The binder covers a largely helical surface of a DUF488 family protein from Kushneria, where a hydrophobic patch lies between a cluster of arginines and an acidic edge. Nothing was assayed: all structures and effects on binding are model predictions.

Target sequence: MLIGDVRLKRVYQHSTQQDGARWLVDQVWPRGKREEELSVEQWYRAVAPSRRLRHAWESGRIDRTTFERRYRLELNPGDLEPLLDQARQRRLTLVSAVRDLESSHLPILREVILEALRGEGVIGETESVGVEPEPMVTEPESAVTEPQSVAGTH

Starting minibinder, 75 residues in three helices: SEEERDRRQARWLLGNITRVLFEKGKLQEPEARRMMVEKLERIANNPNNGPALREAAKTILAIVKKLIAAVEAAQ

Computed backbone of the complex, before any changes:
């Protein structure tokens, strides 16, 4: 198992054992989901963007650069430690109810985790271990029973 | 160890703030300026943080305050 293997997944996608440690990093629990349905190890809200920031982004009032800047400023070094500990031991899958992972906080949080691990010297600066890009980014929206609940809208 | 964790957090803080400072649109947003100062002050003044992290926050804060003063004087 390689160190720094950090993946992103929607909570509504089918979970597998290959997900490793599944950590839900949203402020609000996904609507209509019971704990046993999600197979998450941790609901880790400490690194979720504030409700105010998420709303500003989702409503279009701020651009992506502003969202990333403010999100990075919300993150506390101590709050990253449990994620770093997990990523050193096994694959860490960041889970969220957002509709579009690439436009969410998840890619930013993944980069922050990798930056921290590179600073430890446990992964190389050019190494993208566990970030194996699927050239086909057509993630199967195989959860065709997509809930109409807009989890995380406040 | 706690010392390694402290240095790791200090290095992360430096890298994270550097990325924020040198992104396109650097310090032009007043809210980000306030957030950055408040965060650095909170880190520097929290006795539960290790000495390397607190010193990094103090050093970065001094630089950031000079940069903010320059930006605000130009506005």
């Amino acid at each position: 198992m390689l160190i720094g293997d950090v993946r992103l997944k929607r909570v509504y996608q089918h979970s597998t054992q290959q997900d490793g440690a599944r950590w839900l990093v949203d402020q609000v629990w996904p609507r209509g989901k019971r704990e046993e349905e999600l197979s998450v190890e941790q609901w880790y809200r400490a690194v979720a963007p504030s409700r105010r920031l998420r709303h500003a982004w989702e409503s279009g009032r701020i651009d992506r650069t502003t969202f990333e800047r403010r999100y990075r400023l919300e993150l506390n070094p101590g709050d990253l430690e449990p994620l770093l500990d997990q990523a050193r031991q096994r694959r860490l899958t960041l889970v969220s109810a957002v509709r579009d992972l690439e436009s969410s906080h998840l890619p930013i949080l993944r980069e922050v985790i990798l930056e921290a691990l590179r600073g430890e010297g446990v992964i190389g600066e050019t190494e993208s271990v566990g970030v194996e890009p699927e050239p086909m980014v057509t993630e199967p929206e195989s959860a065709v029973t997509e809930p109409q609940s807009v989890a995380g809208t406040h | 160890s706690e010392e390694e964790r402290d240095r790791r957090q200090a290095r992360w803080l430096l890298g994270n703030i550097t990325r924020v400072l040198f992104e396109k649109g650097k310090l032009q947003e007043p809210e980000a300026r306030r957030m950055m100062v408040e965060k650095l002050e909170r880190i520097a003044n929290n006795p539960n943080n290790g000495p390397a992290l607190r010193e990094a926050a103090k050093t970065i804060l001094a630089i950031v305050k000079k940069l903010i003063a320059a930006v605000e004087a130009a506005q």

## Variant 1: positions 24 and 66

Substituting K to L at position 24 and K to P at position 66 of the binder improved predicted binding over the start. L24 kept the backbone hydrogen bond to target R69 and added packing against T65, E68 and R69. Leucine plausibly suited this arginine-rich area better than a positive lysine, although its effect was not separated from that of P66, which lay off the interface. Both were carried forward.

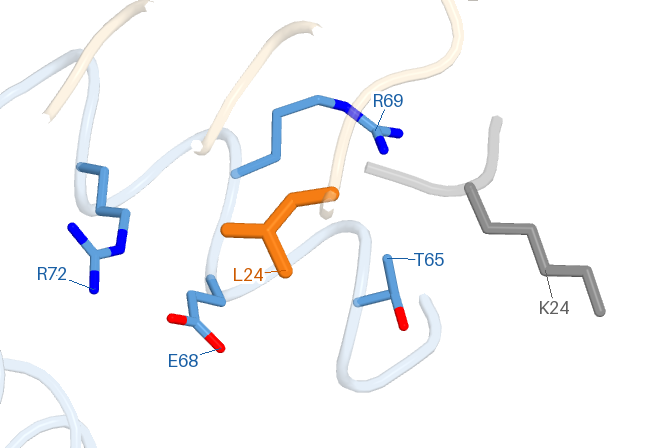
K to L at position 24, overlaid with the old side chain in gray, the new in orange, and target T65, E68, R69 and R72 in blue. Here and below, any dashes link polar atoms that lie close in one sampled model; some don't hold up in repeat predictions, and the text doesn't count them.

## Variant 2: positions 8 and 39

R to Y at position 8 with K to V at position 39 was predicted to destabilize the complex severely. Binder R8 had formed salt bridges with target E81 and E120, whereas tyrosine only grazed A116 and G119. V39 gave up lysine's hydrogen bond to target N76. Either loss could have contributed, and neither substitution was kept.

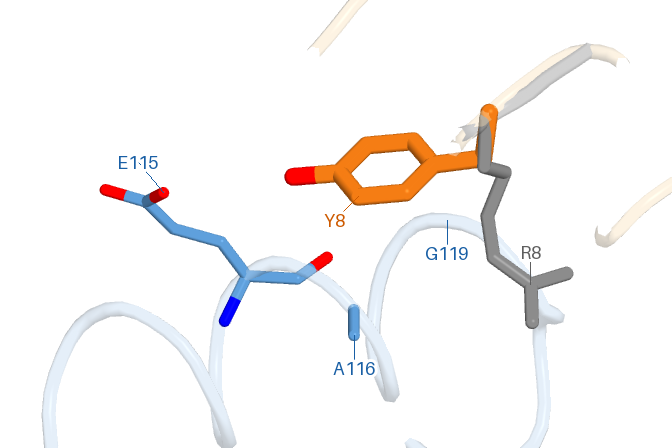
R to Y at position 8, with target E115, A116 and G119.

## Variant 3: positions 29 and 39

The calculation favored E to D at position 29 with K to F at position 39. In the binder's loop, the shorter D29 preserved the salt bridges to target R69 and R70. On helix 2, F39 rested against target L73, while binder R42 took over the hydrogen bond to N76 and reached the backbone of L73 and L75. Gaining packing while retaining polar contacts may explain the result. This became the running best.

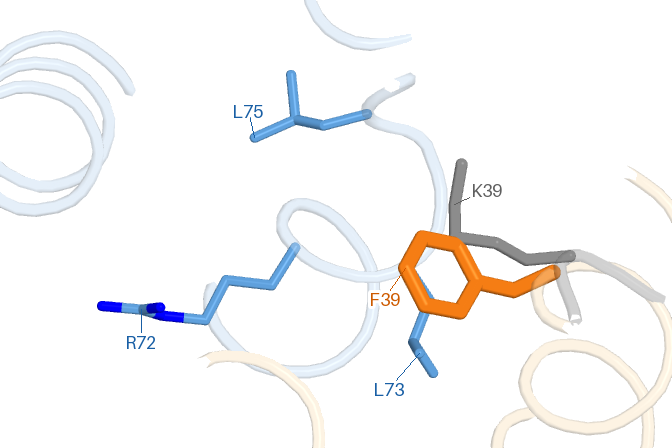
K to F at position 39, with target R72, L73 and L75.

## Variant 4: positions 26 and 39

K to G at position 26 with F to Y at position 39 was expected to enhance affinity. Y39 lay against target L73 and L75 and hydrogen-bonded to the L75 backbone, while binder R42 lost its backbone contacts. Loop position 26 only brushed target R69 before and after, but glycine may have eased the turn or reduced charge repulsion. The credit could not be divided, and both joined the running best.

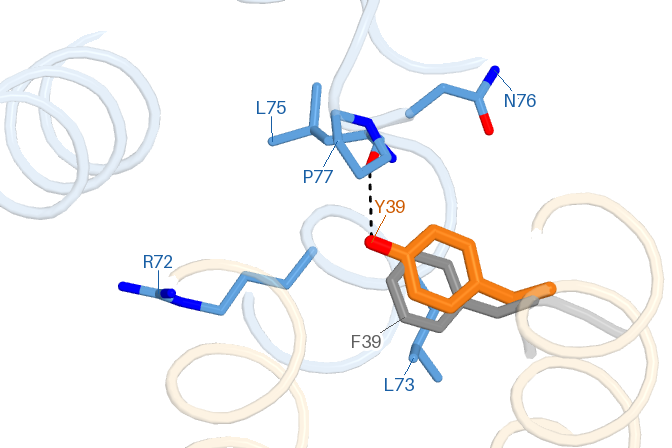
F to Y at position 39, with target L73, L75 and N76.

## Variant 5: positions 19 and 39

Predicted binding was unchanged by R to Y at position 19 with Y to A at position 39. On helix 1, Y19 still leaned on target R72, shedding both the repulsion from that arginine and a salt bridge to E115, changes that may have cancelled. A39 lost tyrosine's packing and hydrogen bond without evident cost. The running best stood.

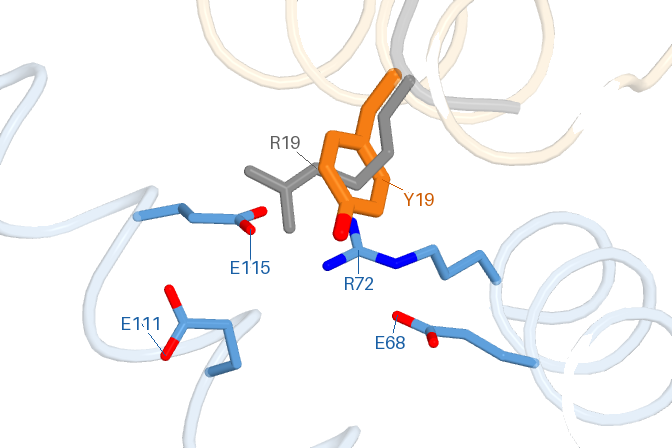
R to Y at position 19, with target R72 and E115.

## Variant 6: positions 25 and 39

G to K at position 25 with Y to A at position 39 was neither favored nor disfavored by the calculation. Loop position 25 stayed at the margin of target R69, and A39 scarcely reached L73. The contacts did not explain why losing the ring was tolerated. Neither substitution was retained.

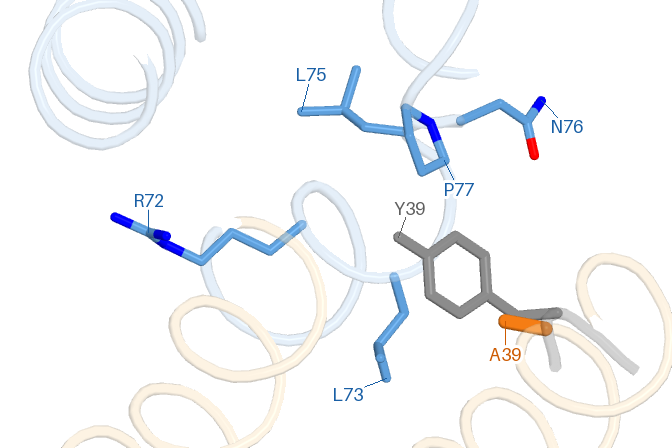
Y to A at position 39, with target L73, L75 and N76.

## Variant 7: positions 19 and 43

R to Y at position 19 with I to H at position 43 left expected affinity about the same. Y19 again kept only the packing on target R72. H43, on helix 2, maintained contact with target P77 and added a hydrogen bond to N76, perhaps merely replacing bonds to water. The pair was not adopted.

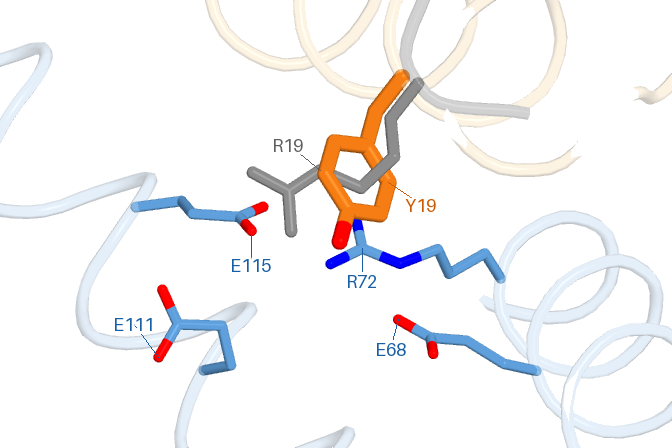
R to Y at position 19, with target E68, R72 and E115.

## Variant 8: positions 17 and 32

I to V at position 17 with A to M at position 32 made no appreciable difference to predicted binding. V17 withdrew from a marginal contact with target L73. M32 extended its packing from target R69 to R70, but the salt bridges from binder D29 to R70 and binder R19 to E115 disappeared, possibly offsetting that gain. The running best remained.

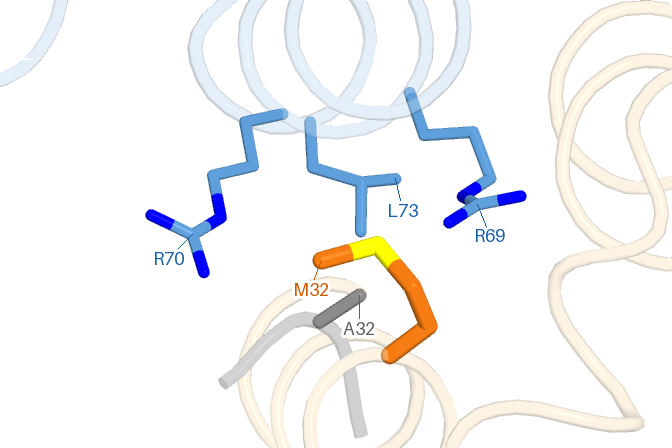
A to M at position 32, with target R69, R70 and L73.

## Variant 9: positions 39 and 69

With Y to A at position 39 and A to K at position 69, the complex was predicted to be about as stable. Binder position 69, on helix 3, made no lasting target contact in either form. Alanine again gave up the contacts with target L75, strengthening the inference that tyrosine was dispensable in this background. Neither change was kept.

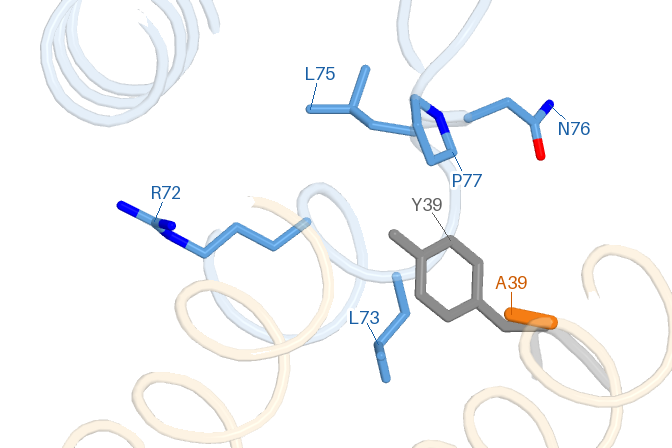
Y to A at position 39, with target L73, L75 and P77.

## Variant 10: positions 19 and 29

R to H at position 19 with D to W at position 29 left predicted binding essentially unchanged. H19 stayed against target R72 and exchanged the E115 salt bridge for a hydrogen bond to E68. W29 lost the salt bridges to target R69 and R70, but binder E31 paired with R70 and may have compensated. The variant was set aside.

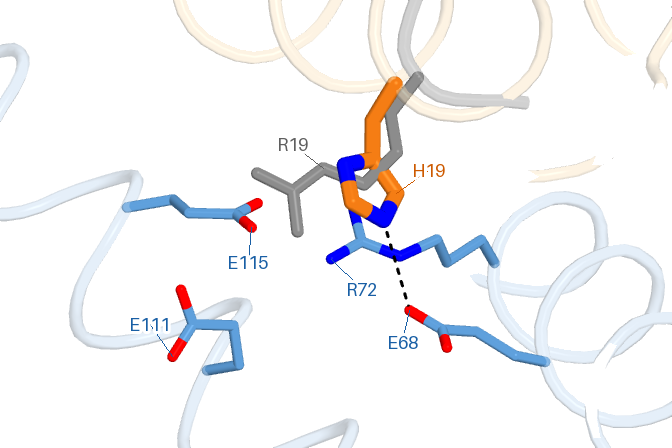
R to H at position 19, with target E68, R72 and E115.

## Variant 11: positions 8 and 25

The calculation was indifferent to R to K at position 8 with G to S at position 25. K8 reproduced arginine's packing and salt bridge with target E120, consistent with its conserved charge. S25 only skimmed target R69, and binder Q9 lost its hydrogen bond to E81. The running best held.

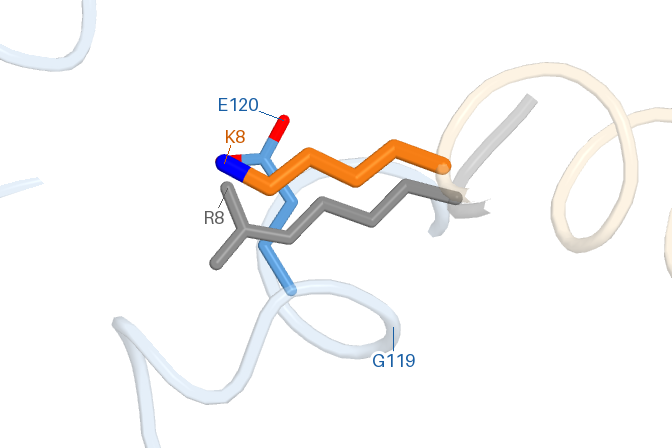
R to K at position 8, with target G119 and E120.

## Variant 12: positions 19 and 32

R to E at position 19 with A to I at position 32 was not expected to alter affinity. E19 still lay against target R72 but sat near E68 and E115, trading one like-charge environment for another. I32 contacted target R69 as alanine had, while binder D29 lost its salt bridge to R70. Neither was carried forward.

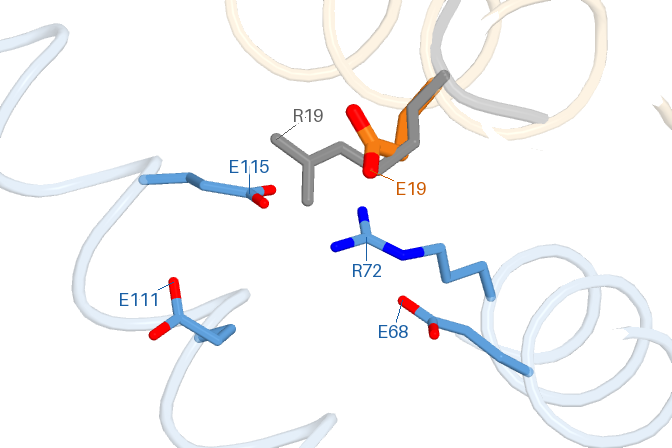
R to E at position 19, with target E68, R72 and E115.

## Variant 13: positions 31 and 42

Predicted binding stayed level after E to Q at position 31 with R to V at position 42, both on helix 2. Q31 kept the packing on target R70 and added a hydrogen bond, while V42 lost contact with N76. These effects were presumably small or offsetting, and the running best stood.

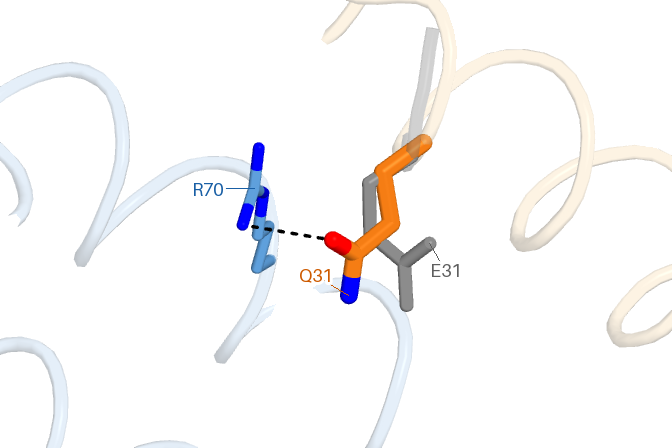
E to Q at position 31, with target R70.

## Variant 14: positions 5 and 8

R to M at position 5 with R to T at position 8 was predicted neither to improve nor to impair binding. M5 and T8 still touched target E81 and E120, respectively, without the salt bridges. This suggested that packing could suffice at the start of helix 1, and that lost charge alone was unlikely to explain variant 2. Both arginines stayed in the running best.

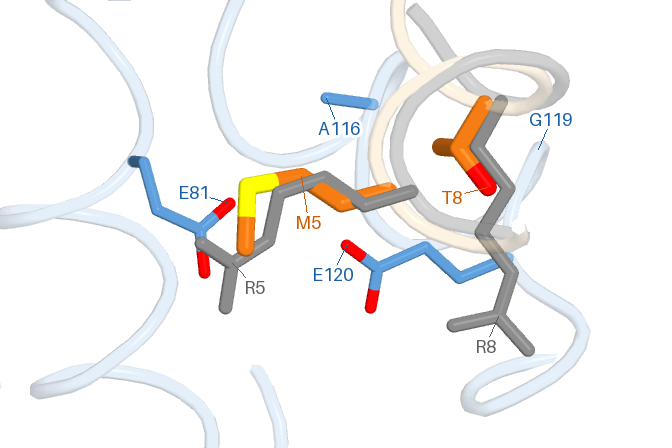
R to M at position 5 and R to T at position 8, with target E81 and E120.

## Variant 15: positions 9 and 39

Q to H at position 9 with Y to N at position 39 left the predicted stability of the complex similar. H9 reproduced glutamine's contacts with target P77 and E81. N39 replaced tyrosine's contacts with a hydrogen bond to the target's L73 backbone, while binder R42 and I43 lost their contacts with N76 and P77. The pair was not retained.

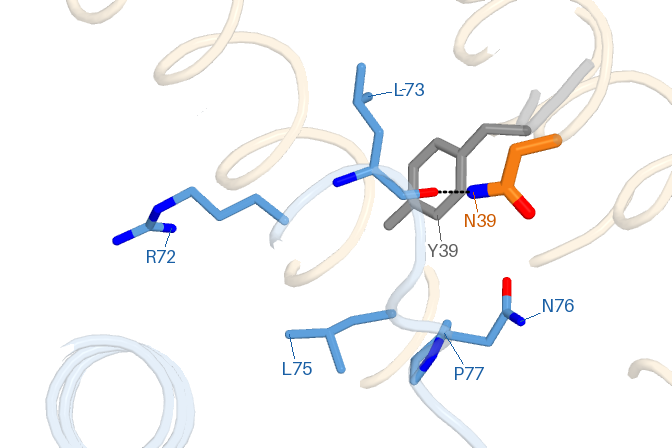
Y to N at position 39, with target L73, L75, N76 and P77.

## Variant 16: positions 12 and 35

W to K at position 12 with M to Y at position 35 was expected to reduce affinity. On helix 1, W12 had spread across target P77, L80, V112, E115 and A116. Lysine formed a salt bridge with E81 and touched L84 and A116, but left most of that patch. Y35 kept contact with target R70 and lost L73. Reduced hydrophobic packing was the likely cause, though neither substitution was tested alone. Both were rejected.

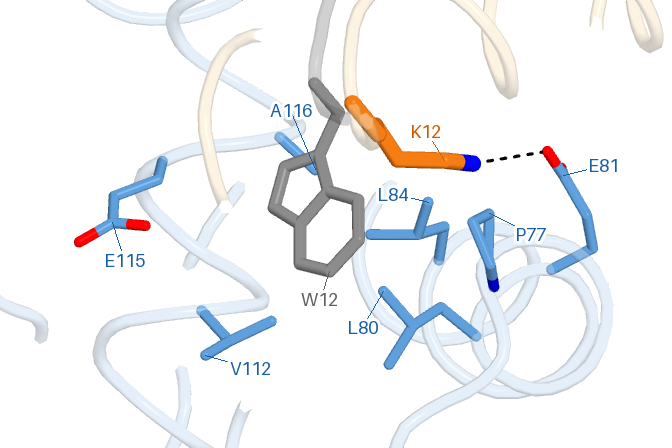
W to K at position 12, with target P77, L80, E81, V112 and A116.

## What the target wants

The best design overall was variant 4, whose predicted binding was greatly improved over the start. It carried L24, G26, D29, Y39 and P66.

Final sequence: SEEERDRRQARWLLGNITRVLFELGGLQDPEARRMMVEYLERIANNPNNGPALREAAKTILAIVKPLIAAVEAAQ

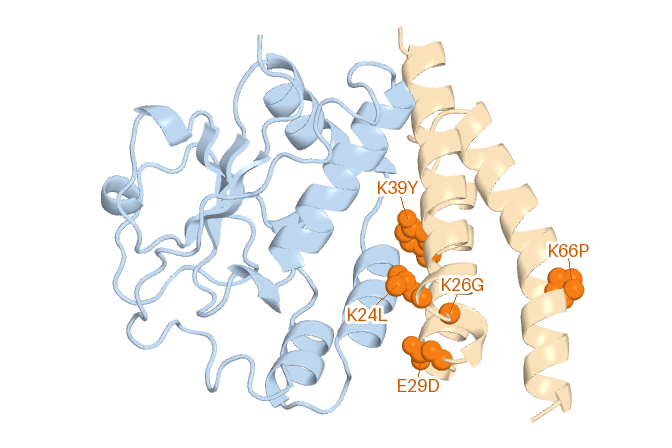
The final complex, with the target in pale blue, the binder in pale orange and side chains that differ from the start as orange spheres.

The predictions favored hydrophobic coverage of the site: binder W12 on the patch around target P77, L80 and V112, and binder V20, M35 and M36 around target L73. Beside target R69, they favored leucine at binder position 24 and a loop carrying G26 and D29. An aromatic residue at position 39 featured in two improvements, although alanine and asparagine were later tolerated. Since substitutions came in pairs, these assignments remain inferences.

The polar rim was more permissive. Binder R5 and R8 complemented the target's glutamates, and D29 its arginines, yet each could lose its charge in some variant without a net predicted penalty. Position 19 accepted varied side chains, all of which stayed against target R72, and extra bulk at position 32 brought no gain. The combinations to avoid, according to the calculation, were lysine at 12 with tyrosine at 35 and, above all, tyrosine at 8 with valine at 39.